The target is a CRM domain-containing protein from Gammaproteobacteria.

Target sequence: MPLTNQQIRHLRSLAHHLKPIVMIGEKGVTENLSTELNRALEDHELIKVSIAGADKEERGTITKALCQTSGAQLVQRIGRISVLYRPSQKPQIVIPTRN

Starting nanobody sequence: EVQLVESGGGVVQPGGSLRLSCAASGFTFDIYYDHWVRQAPGKGPEWVSSINSLDGDTLYADSVKGRFTISRDNSKNTLYLQMNSLRPEDTALYYCARTALEYDPAIGNKRPRLYSSQGTLVTVSS

In silico complex, binder last:
Amino acid sequence: MPLTNQQIRHLRSLAHHLKPIVMIGEKGVTENLSTELNRALEDHELIKVSIAGADKEERGTITKALCQTSGAQLVQRIGRISVLYRPSQKPQIVIPTRN
Amino acid sequence: EVQLVESGGGVVQPGGSLRLSCAASGFTFDIYYDHWVRQAPGKGPEWVSSINSLDGDTLYADSVKGRFTISRDNSKNTLYLQMNSLRPEDTALYYCARTALEYDPAIGNKRPRLYSSQGTLVTVSS
Repeated sequence: MPLTNQQIRHLRSLAHHLKPIVMIGEKGVTENLSTELNRALEDHELIKVSIAGADKEERGTITKALCQTSGAQLVQRIGRISVLYRPSQKPQIVIPTRN
Repeated sequence: EVQLVESGGGVVQPGGSLRLSCAASGFTFDIYYDHWVRQAPGKGPEWVSSINSLDGDTLYADSVKGRFTISRDNSKNTLYLQMNSLRPEDTALYYCARTALEYDPAIGNKRPRLYSSQGTLVTVSS
């Protein structure tokens, strides 16, 4: 289910206080990155990914690929940072309006 | 040790009011979101309301908007839910929850951690 605007607003407010924990550098999207991303999402649910060495269009393409392969949803893009959300098997973040 | 302890549940008639309290202890974090969640018999958890610790911004589920009010008393480290105009469909186990951003030195960053109370039963019945 796509995130609602209310849910995105809530997640953005939480993300404001976080630092990036996944870094994408010169090598781009690698097999090790997929493993690292999935672990980060299961451990933290809401993460910032820093994408270096790419222009705005490339960062957008990379972000879409990360969401597609991990099942995470995009919360926000700011500069080289993409904020991704995927609930873990034991959710730690309460999502408004989940009826 | 960190704890959330709720109180204030009971049996009321339709149209009545109750005030739930949730006392927090043992938390050392400044950044957190407090929530009320309810679970009706035979159903999954339903989010009711949230309040942001920093700016006090509040959110409500559509089903309770205008009838329920979430608030905090920082001097008592206590979360409240004022429930007015209660209806039979509000019958549920109500519990409070806190997502706190905890610093994890192993990763040099904050991570969300969910804490929940046991719950207090609210029954709205004639």

The structures and outcomes described here are all computed predictions, and none has been checked by experiment.

## Variant 1: positions 33, 101 and 114

With Tyr33Ser, Leu101Val and Leu114Trp, the nanobody is predicted to bind much more weakly, so the starting sequence remains the working design. Originally, Tyr33 lies against the target's His10 and Leu14 and hydrogen-bonds to its Ser13, Leu101 touches target Leu14 and His17, and Leu114 meets target Gln92. The variant cannot be placed reliably, perhaps because two smaller side chains leave the target helix poorly covered.

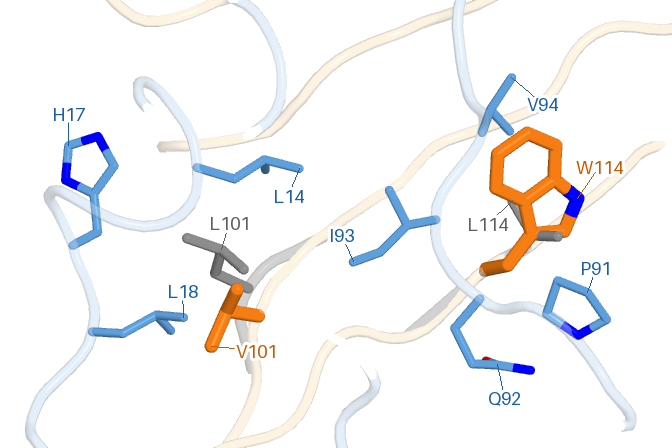
Leu114Trp and Leu101Val are overlaid on the earlier pose, with old side chains gray, new ones orange and target residues, including Leu14, His17 and Gln92, blue. Throughout, dashed lines are the polar contacts of just the one model drawn; the text counts only contacts that most of the models share.

## Variant 2: positions 31, 52, 108 and 112

Ile31Glu, Asn52Tyr, Gly108Glu and Pro112Ile together weaken predicted binding sharply and leave no dependable model of the complex. Ile31 normally rests on target His17, and Pro112 on target Ile93. Putting a charge in place of the nonpolar Ile31 may contribute, but the four effects cannot be separated.

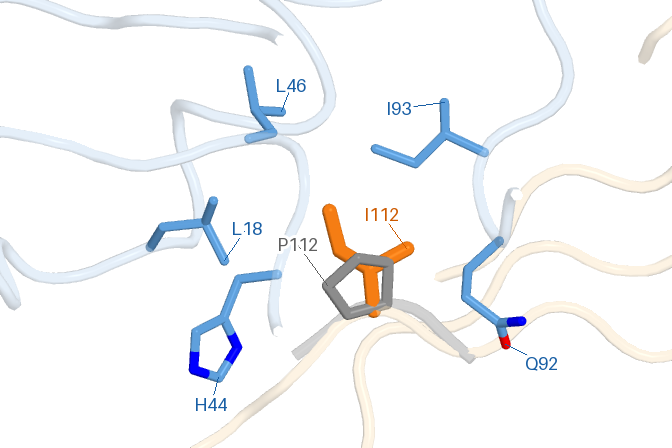
Pro112Ile is overlaid on the earlier pose near target His44, Gln92 and Ile93.

## Variant 3: position 99

Carrying Thr99Asn alone, the nanobody is predicted to bind far more weakly. Its Thr99 hydrogen-bonds to the backbone of target Gln92, and after the change its placement becomes uncertain. Asparagine can also form hydrogen bonds, so threonine's compact, branched shape may matter in these surroundings.

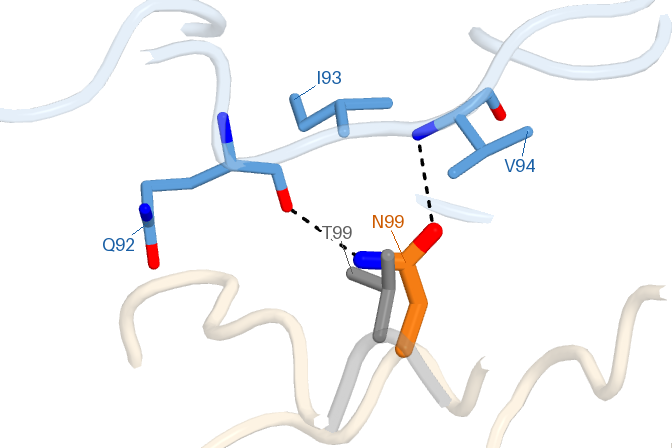
Thr99Asn is shown with target Gln92, Ile93 and Val94.

## Variant 4: position 112

Pro112Ile leaves predicted binding about the same and is not kept. Isoleucine preserves proline's contact with target Ile93 and also reaches Gln92. Elsewhere, gains and losses seem to cancel: Tyr33, for example, gains a hydrogen bond to the backbone of target Ser13, while Thr99 loses its bond to target Gln92.

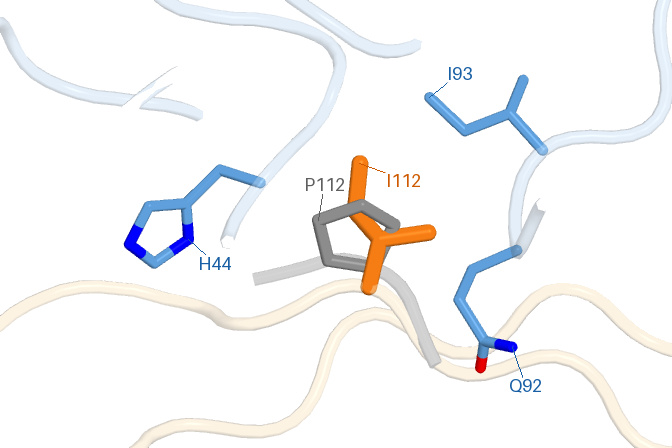
Pro112Ile appears beside target His44, Gln92 and Ile93.

## Variant 5: positions 99, 110 and 111

Much weaker binding is predicted for Thr99Asn with Lys110Asn and Arg111His. In the working design, Arg111 lies against target His44 and hydrogen-bonds to the backbone of target Asp43, a distance histidine may not span. No reliable structure emerges to check this, and Thr99Asn is already damaging alone.

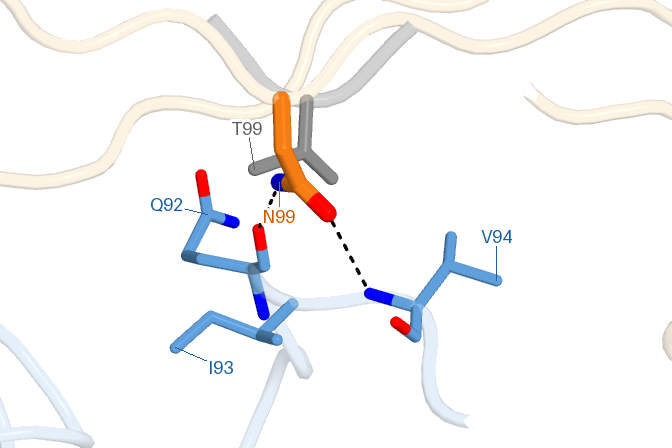
Thr99Asn is drawn against target Gln92 through Val94.

## Variant 6: positions 99, 108, 109 and 110

The combination of Thr99Gln, Gly108Gln, Asn109Asp and Lys110Met is predicted to bind much more weakly, with no clear placement. Thr99 and Asn109 ordinarily hydrogen-bond to the target backbone, at Gln92 and Lys19 respectively. Both bonds could suffer, since glutamine is longer than threonine and aspartate lacks asparagine's side-chain donor.

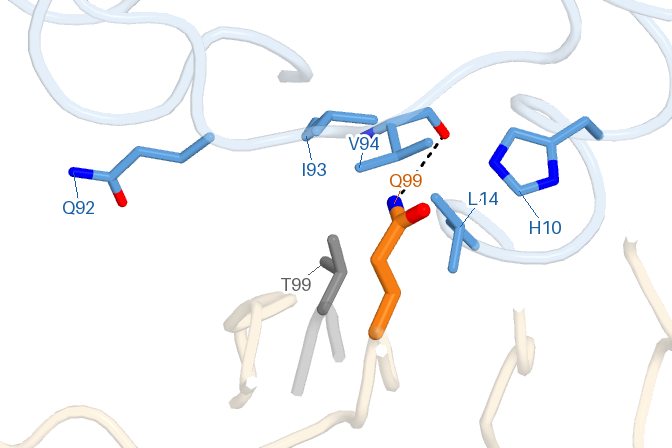
Thr99Gln is shown among target His10, Leu14 and Gln92 through Val94.

## Variant 7: positions 35, 99 and 101

His35Glu, Thr99Glu and Leu101Ala cause a large drop in predicted affinity. The original residues meet target Val94, the Gln92 backbone, and Leu14 and His17, respectively. The new complex is too uncertain to inspect, but two carboxylates near a largely nonpolar stretch could be costly, as could trimming leucine to a methyl group.

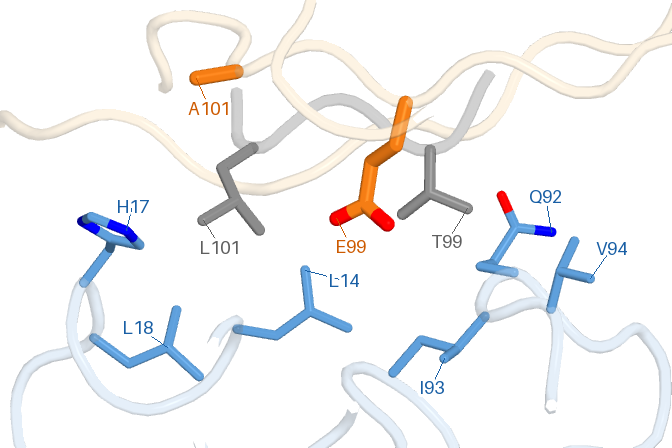
Thr99Glu and Leu101Ala are overlaid on the earlier pose near target Leu14, His17 and Gln92.

## Variant 8: positions 52, 108 and 114

With Asn52Tyr, Gly108Trp and Leu114Asn, the nanobody is predicted to bind more weakly. Tyr52 adds hydrogen bonds to target His17 and the Ser13 backbone, while Trp108, like glycine, only grazes target Lys19. Asn114 still touches target Gln92, but both it and Thr99 lose their hydrogen bonds to that residue. These losses may outweigh what tyrosine adds.

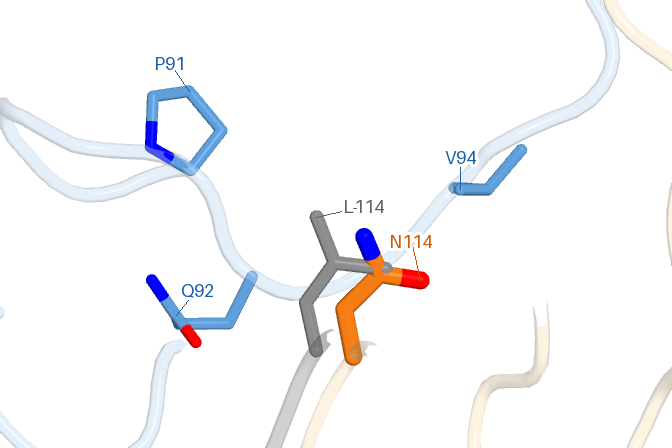
Leu114Asn appears with target Pro91, Gln92 and Val94.

## Variant 9: position 52

The single change Asn52Phe gives a nanobody predicted to bind much more tightly, and it becomes the working design. Asparagine hardly reaches target Ser13, whereas the phenyl ring settles against it. A broad nonpolar face probably covers this part of the helix better, enough to offset Trp47 losing contact with target Val94.

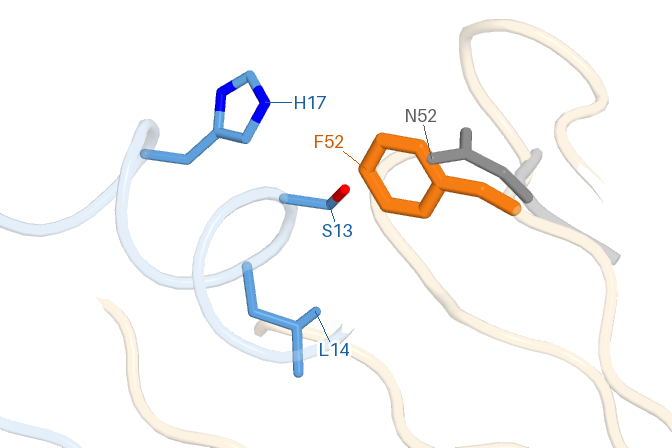
Asn52Phe is shown beside target Ser13, Leu14 and His17.

## Variant 10: positions 54, 99 and 110

Adding Leu54Glu, Thr99Asn and Lys110Tyr makes predicted binding far weaker than for the new working design. Glu54 trades packing for a hydrogen bond to target His17, binder Asn99 bonds to the backbone of target Gln92 and Val94, and Tyr110 only brushes the target. Meanwhile, Tyr33 loses its bond to target Ser13, and Leu59 and Leu101 lose contact with target His10 and Leu18. New hydrogen bonds do not guarantee a better fit.

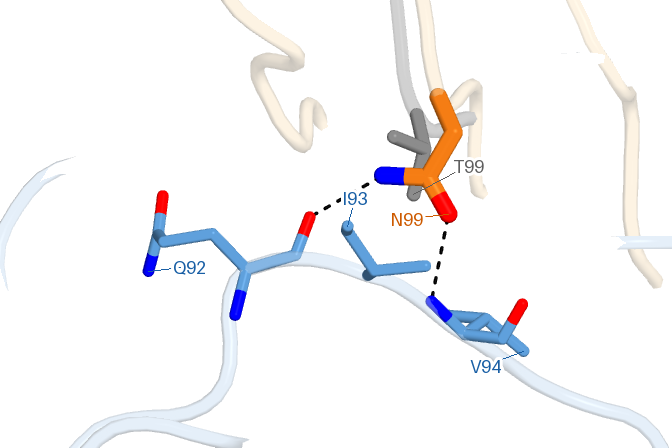
Thr99Asn is pictured next to target Gln92, Ile93 and Val94.

## Variant 11: position 99

Thr99Asn alone, now alongside Phe52, again yields a nanobody predicted to bind much more weakly. Asparagine keeps threonine's contacts with target Gln92 and Ile93 and adds a bond to the Val94 backbone. However, Leu114 loses its backbone bond to target Gln92, and Leu59 and Leu101 part from target His10 and Leu14. The extra bond may come at the expense of the surrounding fit.

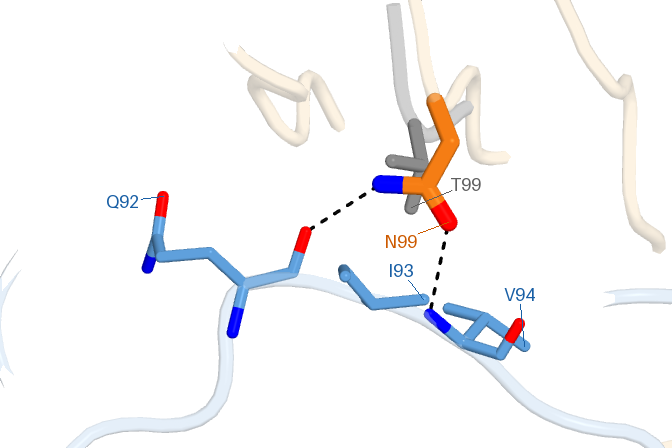
Target Gln92, Ile93 and Val94 are drawn around Thr99Asn.

## Variant 12: positions 33, 35, 99 and 112

Predicted affinity falls steeply with Tyr33His, His35Val, Thr99Tyr and Pro112Leu, and no trustworthy arrangement is found. Tyr33 normally covers target His10, Ser13 and Leu14, while the other three meet the target's Gln92 to Val94 stretch. A smaller ring at 33 and a bulky one at 99 could disturb both surfaces.

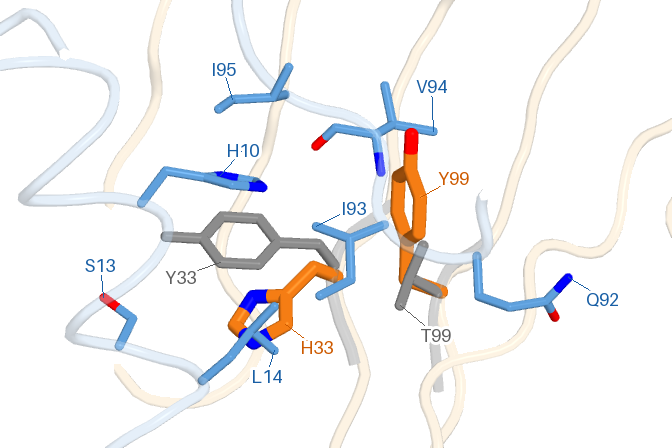
Tyr33His and Thr99Tyr are overlaid on the earlier pose near target His10, Ser13, Leu14 and Gln92.

## Variant 13: position 112

Pro112Ser by itself makes predicted binding much weaker and the nanobody's position unclear. In the working design, proline nestles among target His44, Gln92 and Ile93. Since isoleucine is tolerated in variant 4, the likelier problem is the loss of nonpolar bulk rather than of proline's rigid ring.

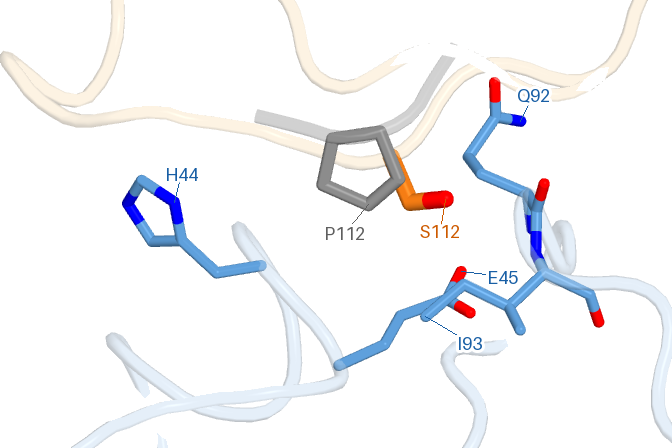
Pro112Ser is overlaid on the earlier pose beside target His44, Gln92 and Ile93.

## Variant 14: positions 33, 99, 109 and 110

A variant bearing Tyr33Trp, Thr99Lys, Asn109Ile and Lys110Asn is predicted to bind far more weakly. The first three changes replace side chains that hydrogen-bond to target Ser13 and the backbone of Gln92 and Lys19. Losing those bonds is a plausible cause, though there is no dependable structure to confirm it.

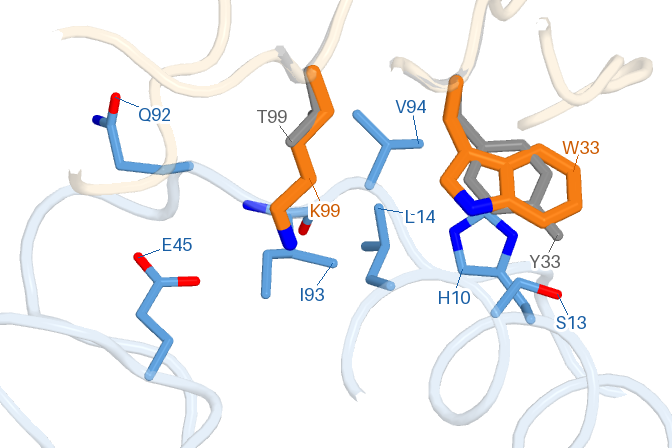
Tyr33Trp and Thr99Lys are overlaid on the earlier pose near target Ser13, Leu14 and Gln92.

## Variant 15: positions 31, 106, 109 and 112

Ile31Glu, Ala106Ser, Asn109Gly and Pro112Ile greatly weaken predicted binding and leave the complex unresolved. Ala106 has no lasting target contact, but Ile31 touches target His17 and Asn109 holds target Lys19. Charging the former and removing the latter's side chain are reasonable suspects, although neither change is tested alone.

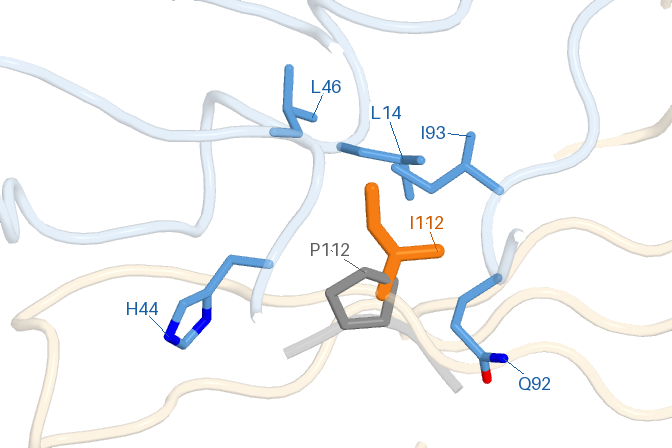
Pro112Ile is overlaid on the earlier pose among target Leu14, His44 and Ile93.

## Variant 16: positions 54, 59, 110 and 113

With Leu54Phe, Leu59Asn, Lys110Asp and Arg113Ala, the nanobody is predicted to bind much more weakly and finds no convincing placement. Leu54 ordinarily lies on target His17 and Leu59 on target Gln6 and His10, whereas Lys110 and Arg113 only skim the target. Disturbed leucine packing or the shift toward negative charge could be responsible.

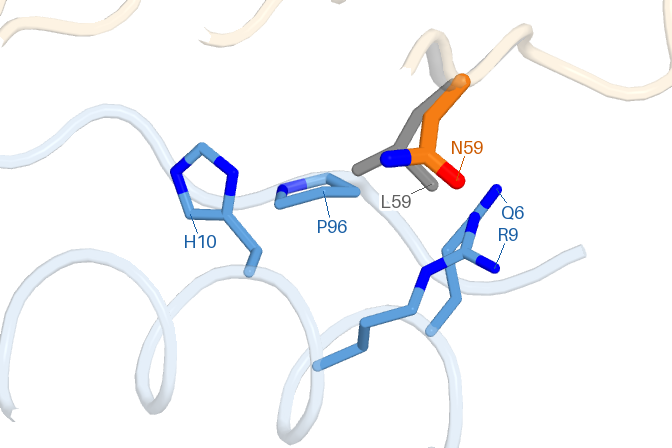
Leu59Asn is overlaid on the earlier pose near target Gln6, Arg9 and His10.

## Variant 17: positions 54, 57, 101 and 109

Far weaker binding is predicted for Leu54Ser, Asp57Tyr, Leu101Tyr and Asn109Tyr. Ser54 scarcely reaches target His17, Tyr57 gives up a salt bridge to target Arg9, and Tyr101 keeps target Leu18 but loses Leu14. Tyr109 leaves target Lys19 for Asp43 and His44. The nanobody shifts, possibly to accommodate the new rings, and Tyr33 comes away from target His10 and Ser13.

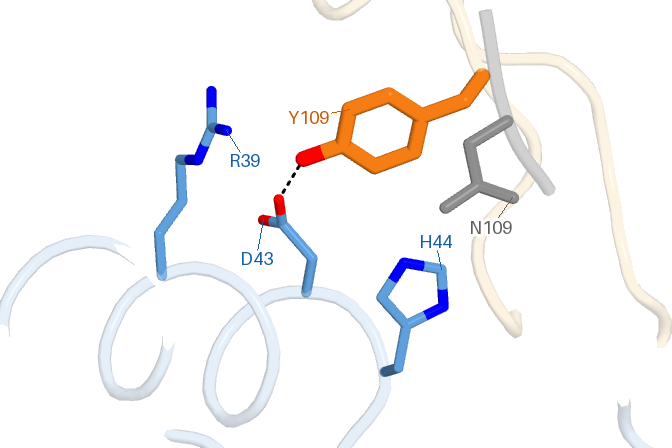
Asn109Tyr is shown near target Arg39, Asp43 and His44, with the old binder overlaid on the new pose.

## Variant 18: positions 54, 99 and 112

Combining Leu54Glu, Thr99Asn and Pro112Ile produces a nanobody predicted to bind more tightly, and all three join Phe52 in the working design. Glu54 hydrogen-bonds to target His17, and binder Asn99 to the backbone of target Gln92 and Val94. Ile112 keeps target Ile93 but exchanges His44 and Gln92 for the nonpolar Leu14 and Leu18, while Arg111 gains a salt bridge to target Asp43.

Variant 10 shares the first two changes but has Lys110Tyr instead of Pro112Ile. This suggests that isoleucine supplies packing that lets the other changes pay off, and that a change's value depends on its neighbors.

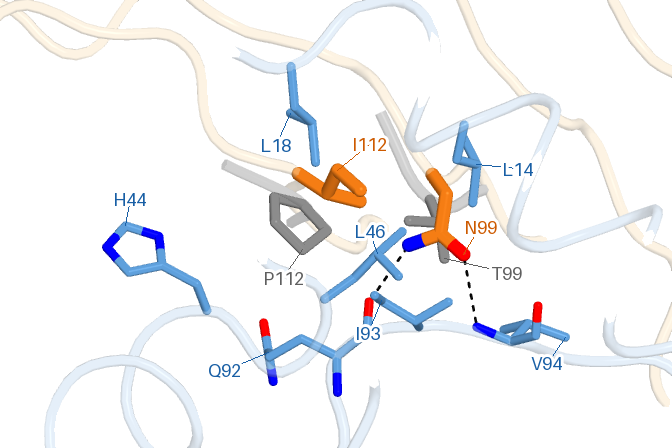
Pro112Ile and Thr99Asn appear with target Leu14, Leu18 and Gln92 through Val94.

## Variant 19: positions 55, 100, 108 and 110

With Asp55Asn, Ala100Pro, Gly108Glu and Lys110Tyr, the nanobody is predicted to bind more tightly, and all four are kept. Tyr110 rests on target His17, which lysine only grazed. Glu108 gains a hydrogen bond to target Lys19 through its own backbone, so its charge is not clearly the reason. Binder Asp62 also gains a bond to the target's Asn99, while Ile112 loses target Leu18. Asn55 and Pro100 make no steady target contact, though proline might stiffen the loop. No single change can be credited.

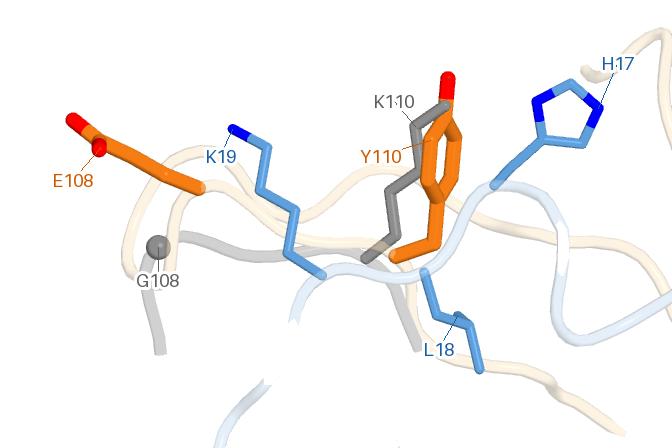
Lys110Tyr and Gly108Glu are shown with target His17, Leu18 and Lys19.

## The resulting design

Variant 19 is the best design overall and is predicted to bind much more tightly than the start. It carries Asn52Phe, Leu54Glu, Asp55Asn, Thr99Asn, Ala100Pro, Gly108Glu, Lys110Tyr and Pro112Ile.

Final sequence: EVQLVESGGGVVQPGGSLRLSCAASGFTFDIYYDHWVRQAPGKGPEWVSSIFSENGDTLYADSVKGRFTISRDNSKNTLYLQMNSLRPEDTALYYCARNPLEYDPAIENYRIRLYSSQGTLVTVSS

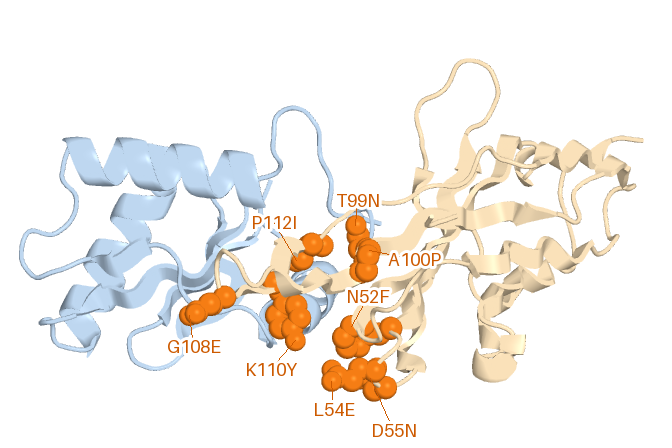
The whole final complex has the target in pale blue, the binder in pale orange and the side chains that differ from the start as orange spheres.

Along the target's His10, Ser13 and Leu14, the predictions favor aromatic cover from binder Tyr33 and Phe52, with Leu59 alongside. Phe52 is the only gain traced to a single change. Around target His17, they favor packing from Ile31, Leu101 and Tyr110, plus a hydrogen bond from Glu54.

Near target Ile93, binder position 112 does best with a nonpolar side chain. Position 99 suits a compact hydrogen-bonding partner for the target backbone: threonine, or asparagine when accompanied by Glu54 and Ile112. Binder His35 and Leu114 flank this stretch, while Asn109 and Arg111 provide polar links to target Lys19 and Asp43.

The predictions argue against serine at 112 and against Thr99Asn alone. More tentatively, because these changes come only in groups, they disfavor long or charged residues at 99, a charge at 31, and replacing Tyr33, Leu101, Asn109 or Leu114.